# A minibinder for the integrase domain of transposon 412

The target is the integrase catalytic domain of the retrovirus-related Pol polyprotein from transposon 412 of Drosophila melanogaster.

Target sequence: ITETPEHAFDRVVVDTIGPLPKSENGNEYAVTLICDLTKYLVAIPIANKSAKTVAKAIFESFILKYGPMKTFITDMGTEYKNSIITDLCKYLKIKNITSTAHHHQTVGVVERSHRTLNEYIRSYISTDKTDWDVWLQYFVYCFNTTQSMVHNYCPYELVFGRT

Starting minibinder, 76 residues: MDKKSKFAVQIFVRFFKRMGRNEELFKEIVDTGEYKDPDGEVSDSMIRHLFRFLKKNLGIKNSQELLDLVLKTIAQ

The predicted pose of the binder on its target:
Amino acid sequence: ITETPEHAFDRVVVDTIGPLPKSENGNEYAVTLICDLTKYLVAIPIANKSAKTVAKAIFESFILKYGPMKTFITDMGTEYKNSIITDLCKYLKIKNITSTAHHHQTVGVVERSHRTLNEYIRSYISTDKTDWDVWLQYFVYCFNTTQSMVHNYCPYELVFGRT
Amino acid sequence: MDKKSKFAVQIFVRFFKRMGRNEELFKEIVDTGEYKDPDGEVSDSMIRHLFRFLKKNLGIKNSQELLDLVLKTIAQ
């Protein structure tokens, strides 16, 4: 790949967490989107992991807010490997690739961050199962504002350019 | 202090730091429950929910007591 400088949200790794206990708002899953470059995290509670629900969540809660990513990296799950996601990507000119085509260390780092998120959610769920989706947003805020010990910037600063 | 309460306090620590450690602005926002984040990442419903939660769980009575707890947490 000839290399213009990469920008925030050029490559986004997308995955699904669940099933989780049904929240008061009716959510049993969450879609997670992590910027490969900045590690900025977006989490979207959803009622089910059907292709339509996942596509709608990504469009309304990520794409309308931040713009479309250039590259959409997913696993082989049917919620991502379907005509609805394929058509969305075609319409918005998003390159849709699977994580098996993306084997390098960057995927490993994102997977560890995802594991940390899963561990946090499951620890919280054990104490109060009805509002985990509300508290998920609060964890995402903490994740995005936690400074790296290596370069002293948090994901929020890398995306927005301010403190 | 329980896990949820510790977590809620850490969010207010981060929020206080984002406001430049401005104690009067912090208390005003906590008291009114109104904050317009220019980036759309912090919602005023989060602030209101977490303050109500800490009042109930820790017996925090007002924004000054919350600020005192935030300052104590930072000093650790």

The site is a largely helical surface rich in aromatic residues. The binder's first helix lies across target Tyr120, Tyr124, Trp135, Tyr138 and Cys142 and reaches Thr145 and Thr146. Its third helix also rests on Trp135 and Tyr138, while a binder loop meets target Tyr156, Phe160 and Lys65.

All structures and effects on binding described here are computed predictions, not laboratory measurements. Each variant carries one or more mutations of the incumbent, the best binder up to that point, and is compared with it.

## The polar contacts of the first helix

The first variant changes Arg14 to Asn. In the binder's first helix, the arginine lies against target Cys142 and hydrogen-bonds to Thr145 and Thr146. The predicted effect on binding is strongly unfavorable. The binder cannot be placed reliably, so no contacts can be assigned to the asparagine.

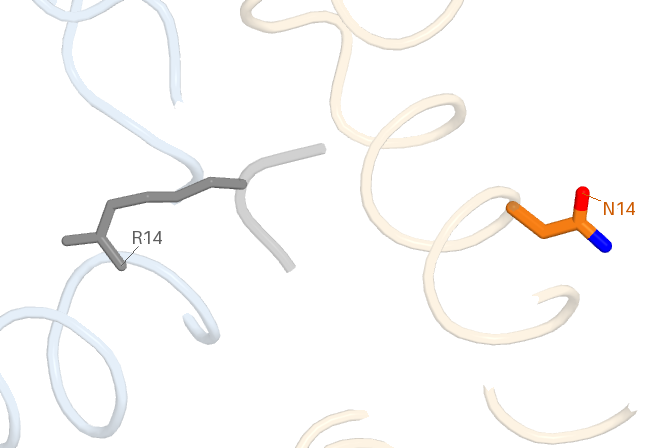
Arg14 to Asn, with the old binder overlaid on the new pose, the old side chain gray and the new one orange; target residues, blue in close-ups, are too distant to appear. Throughout, dashed lines are the polar contacts of just the one model drawn; a bond that most other predictions lack is treated as absent in the text.

The next variant changes Arg14 to Ser, offering the same target threonines a small hydroxyl group. The prediction: a far worse binder. Again no dependable complex emerges.

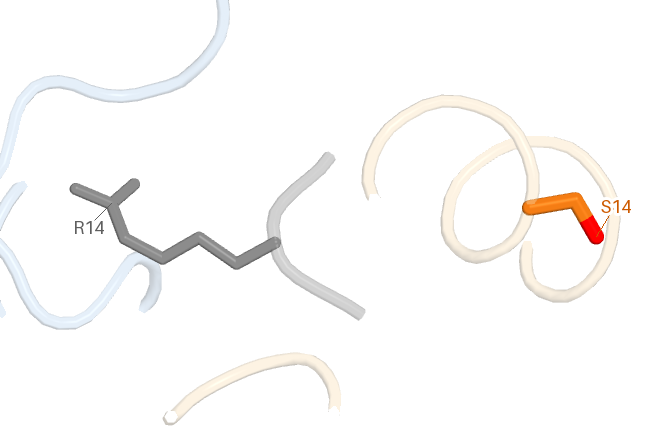
Arg14 to Ser, with the old binder overlaid on the new pose and no target residue near enough to draw.

Arg14 to Thr puts a branched, hydroxyl-bearing side chain in the same place. With the incumbent as the baseline, it sharply lowers predicted affinity, and the binder's placement is uncertain. In the starting design, short polar residues apparently cannot replace the arginine, perhaps because its reach helps to seat the helix.

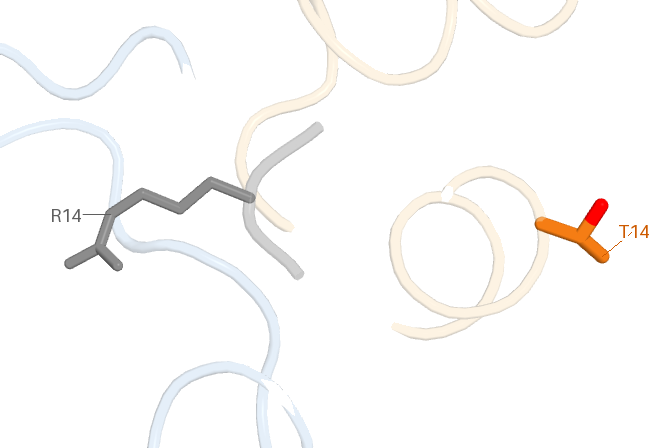
Arg14 to Thr, with the old binder overlaid on the new pose and no target residue within drawing range.

Near the start of the helix, Lys3 to Asn replaces a side chain that hydrogen-bonds to target Ser123. The computed effect on binding is essentially null, and the mutation is not kept. Asn3 makes the same bond, which suggests that the lysine's charge and length matter little here.

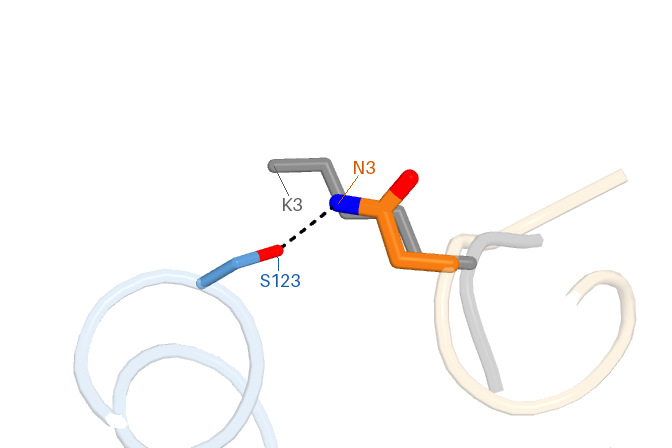
Lys3 to Asn beside target Ser123.

Arg14 to Glu reverses the charge facing target Cys142, Thr145 and Thr146. The modelled result: a worse binder. The binder shifts, Glu14 settles against target Leu158, and binder Ile11 loses touch with target Tyr138 and Tyr141. This fits the idea that position 14 helps to align the helix. The starting design remains the incumbent.

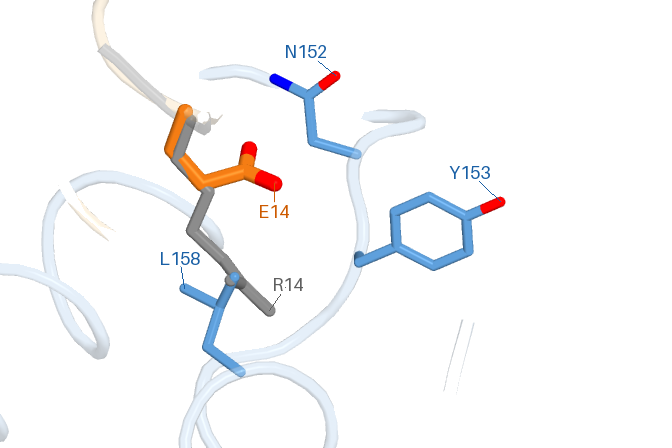
Arg14 to Glu, with the old binder overlaid on the new pose near target Asn152, Tyr153 and Leu158.

## Both contact helices and the loop

One variant combines Ile11 to Trp, Arg18 to Trp, His49 to Ala and Phe53 to Leu. Ile11 touches target Tyr138, Tyr141 and Cys142, and Arg18 hydrogen-bonds to target Tyr156. His49 and Phe53 both rest on target Trp135, with His49 also bonding to Tyr138. Relative to the incumbent, the set greatly lowers predicted affinity and is dropped. No trustworthy arrangement results. Added bulk on one helix and lost contact on the other could both contribute, but no single mutation can be blamed.

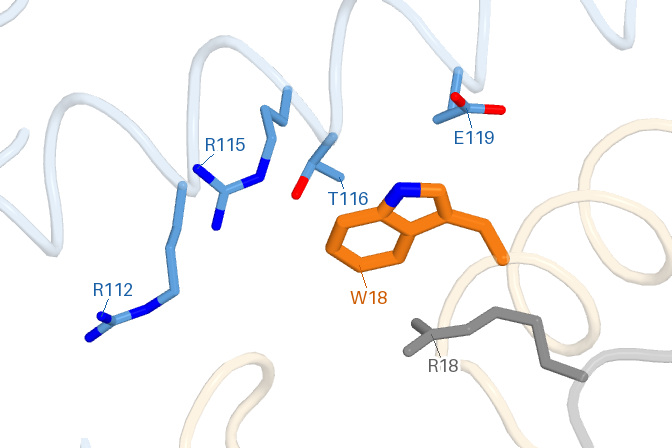
Arg18 to Trp, with the old binder overlaid on the new pose near target Arg112, Arg115, Thr116 and Glu119.

Another combines Arg14 to Asn, Asp39 to His, Leu50 to Ala and Phe53 to Tyr. Arg14 bonds to the target threonines, while Asp39, in the loop, lies against target Tyr156 and Phe160, hydrogen-bonds to the former and forms a salt bridge with Arg162. Leu50 touches target Trp135 and Tyr138, and Phe53 touches Trp135. The predicted effect on binding is favorable, and all four mutations pass into the new incumbent.

Asn14 hydrogen-bonds to target Thr145, Thr146 and the backbone of Cys142. His39 stays against Tyr156 and Phe160, and binder Asp37 now bonds to Tyr156. Tyr53 remains on target Trp135, whereas Ala50 makes no consistent contact. Asn14 is very costly on its own, so its fit here presumably depends on the accompanying changes.

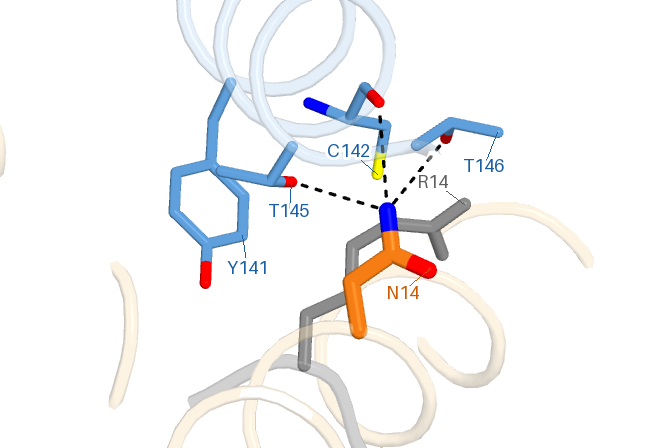
Arg14 to Asn among target Tyr141, Cys142, Thr145 and Thr146.

His39 to Asp returns the original acid to the loop, removing the ring that rests on target Tyr156 and Phe160. The prediction: a worse binder, so His39 stays. The aspartate regains its hydrogen bond to Tyr156 and its salt bridge to Arg162, although binder Lys4 loses its bridge to target Asp128. This variant isolates a benefit of histidine. Its ring may suit the aromatic patch better than a carboxylate, which is costly to withdraw from water.

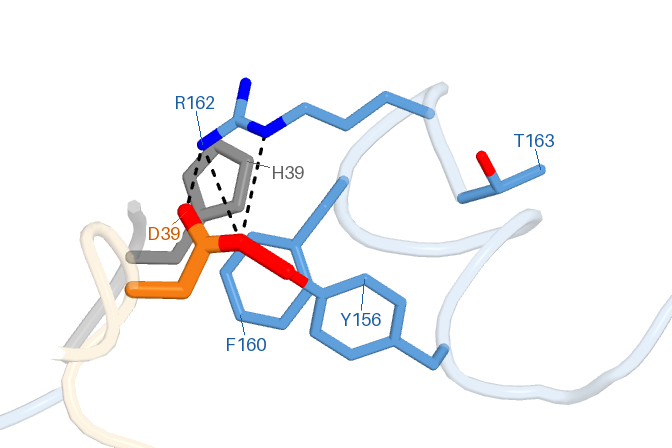
His39 to Asp with target Tyr156, Phe160, Arg162 and Thr163.

## The first helix and the aromatic face

Phe15 to Leu alters a first-helix residue that only grazes target Tyr141. Against the incumbent, it greatly lowers computed affinity and is not retained. Leu15 is just as peripheral, so its target contacts do not explain the loss. Contacts made by binder Lys3 and Lys4 rearrange, hinting that Phe15 supports the binder's fold or the angle of the helix.

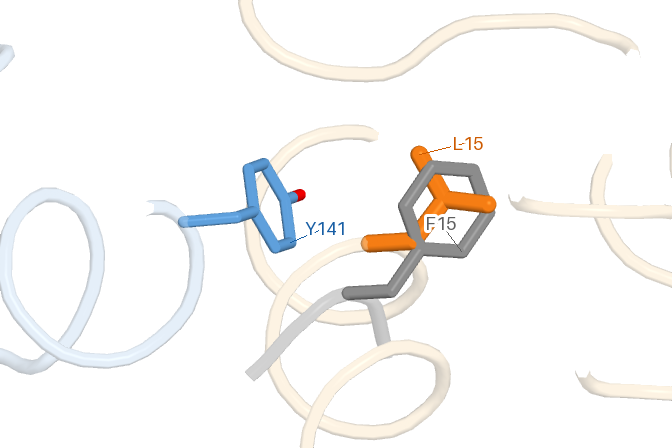
Phe15 to Leu near target Tyr141.

Phe7 to Leu makes the same substitution amid target Tyr120, Trp135, Tyr138, Phe139 and Cys142. The modelled effect on binding is favorable, and this variant becomes the incumbent. Leu7 keeps most of these partners, exchanging Tyr120 for Tyr124, and the backbone of binder Lys3 gains a hydrogen bond to Tyr124. A smaller hydrophobic side chain may let the helix settle more comfortably among the rings.

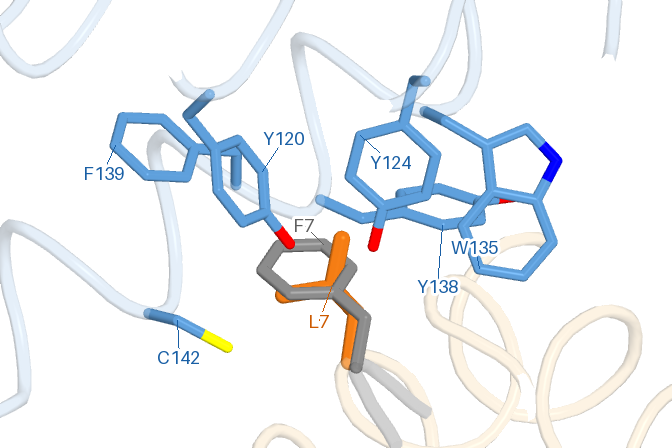
Phe7 to Leu among target Tyr120, Tyr124, Trp135, Tyr138, Phe139 and Cys142.

The next variant combines Lys3 to Tyr, Lys4 to Met, His39 to Leu and His49 to Phe. Lys3 rests on target Tyr124, and Lys4 lies on target Trp135 while pairing with Asp128 and Asp131. His39 touches target Tyr156 and Phe160; His49 touches target Trp135 and bonds to Tyr138. The computed result: a far worse binder, which is discarded. Its position on the target is unresolved. Methionine cannot form the salt bridges, nor phenylalanine the side-chain hydrogen bond, but the individual costs are unknown.

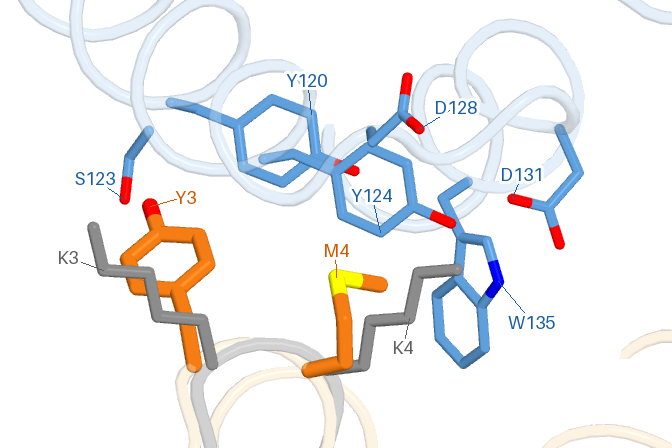
Lys4 to Met and Lys3 to Tyr with target Tyr120, Ser123, Tyr124, Asp128, Asp131 and Trp135.

Lys3 to Val changes only the residue that lies against target Tyr124 and bonds to it through the backbone. With the incumbent as the baseline, it raises predicted affinity and is carried forward. Val3 touches Tyr124 without that hydrogen bond, and binder Leu7 no longer contacts this tyrosine. Since asparagine made little difference in the starting design, the gain plausibly comes from a compact nonpolar surface against the ring more than from removing the charge.

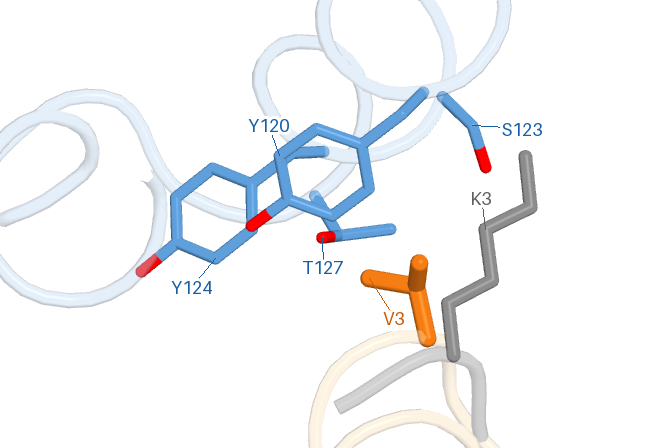
Lys3 to Val with target Tyr120, Ser123, Tyr124 and Thr127.

Another variant joins Leu7 to Ile, Asn14 to Tyr, His39 to Ser and Met46 to Phe. Leu7 occupies the target's aromatic pocket, and Asn14 bonds to target Cys142, Thr145 and Thr146. His39 covers target Tyr156 and Phe160, and Met46 meets target Tyr138 and Tyr141. The expected effect on binding is strongly unfavorable, so the incumbent stands. There is no reliable complex to inspect, and crowding by the new rings is only one possible cause.

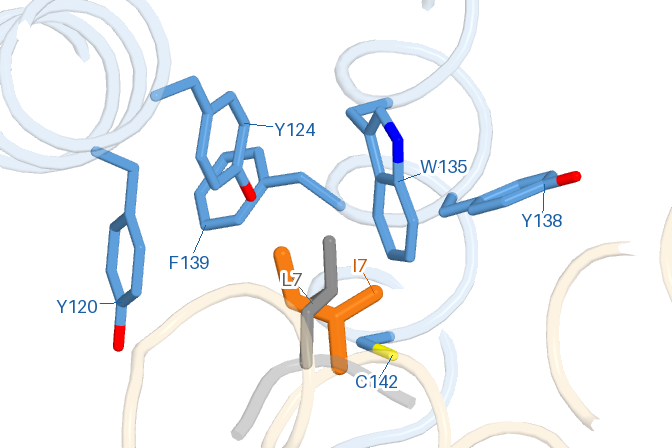
Leu7 to Ile among target Tyr120, Tyr124, Trp135, Tyr138, Phe139 and Cys142.

## The loop beside target Tyr141 and Tyr156

Val42 to Tyr enlarges a loop residue that touches target Tyr141. The prediction: no appreciable change in binding, and valine is retained. Tyr42 hydrogen-bonds to target Tyr40 and Asn144 and lies against Tyr141 and Tyr156. Losses elsewhere may offset these gains, as binder Val3 leaves target Tyr124 and the backbone of binder Gly40 loses its bond to target Lys65.

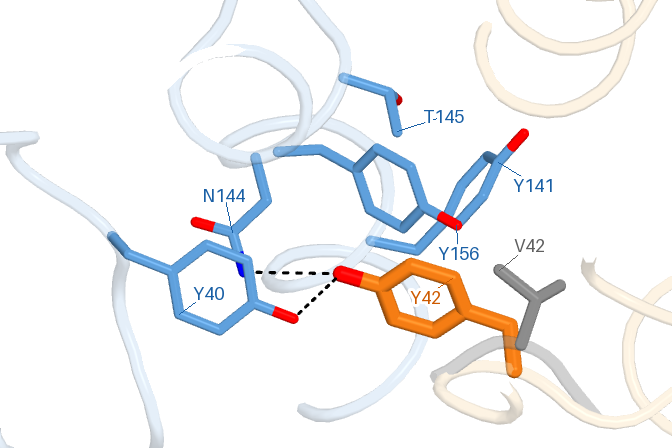
Val42 to Tyr with target Tyr40, Tyr141, Asn144, Thr145 and Tyr156.

His39 to Leu, this time alone, replaces the ring on target Tyr156 and Phe160 with an aliphatic group. Relative to the incumbent, it lowers modelled affinity and is not kept. Leu39 touches both residues and target Arg162, but the hydrogen bonds from binder Arg18 to target Tyr156 and from binder Gly40 to target Lys65 disappear. Taken with the aspartate result, this suggests that the patch prefers a flat, polar ring to either an acid or a plain hydrocarbon.

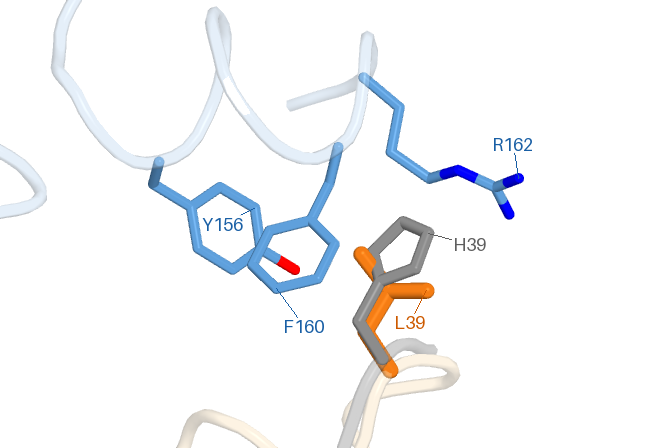
His39 to Leu with target Tyr156, Phe160 and Arg162.

## The whole interface

The best design overall carries Lys3 to Val, Phe7 to Leu, Arg14 to Asn, Asp39 to His, Leu50 to Ala and Phe53 to Tyr. It is predicted to bind far better than the starting design, and its interface is modelled with confidence.

Final sequence: MDVKSKLAVQIFVNFFKRMGRNEELFKEIVDTGEYKDPHGEVSDSMIRHAFRYLKKNLGIKNSQELLDLVLKTIAQ

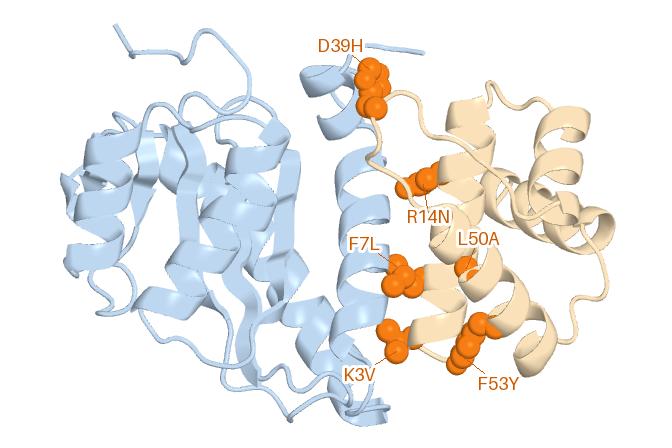
The final complex, with the target pale blue, the binder pale orange and the side chains that differ from the start as orange spheres.

The predictions favor a first helix that presents compact hydrophobic side chains to the target's aromatic face: valine at binder position 3 against Tyr124, and leucine at position 7 beside Trp135 and Tyr138, with Ile11 continuing the stripe. Position 14 calls for hydrogen bonds to target Thr145 and Thr146, supplied by arginine in the starting design and by asparagine only alongside other mutations. In the loop, histidine at position 39 is preferred to aspartate or leucine.

The favored design also keeps binder Lys4 paired with target Asp128 and Asp131, Arg18 on target Tyr156, and Glu41 paired with target Lys65. Binder Met46, His49 and Tyr53 cover the region of target Trp135 and Tyr138. No variant tests any of these residues alone.

The predictions argue against isolated changes of Arg14 to short or acidic residues, and against leucine at position 15, even though that position scarcely meets the target. Combinations that add bulky rings while removing polar contacts also fare poorly. An extra salt bridge or hydrogen bond is no assurance of better predicted binding when contacts elsewhere are lost.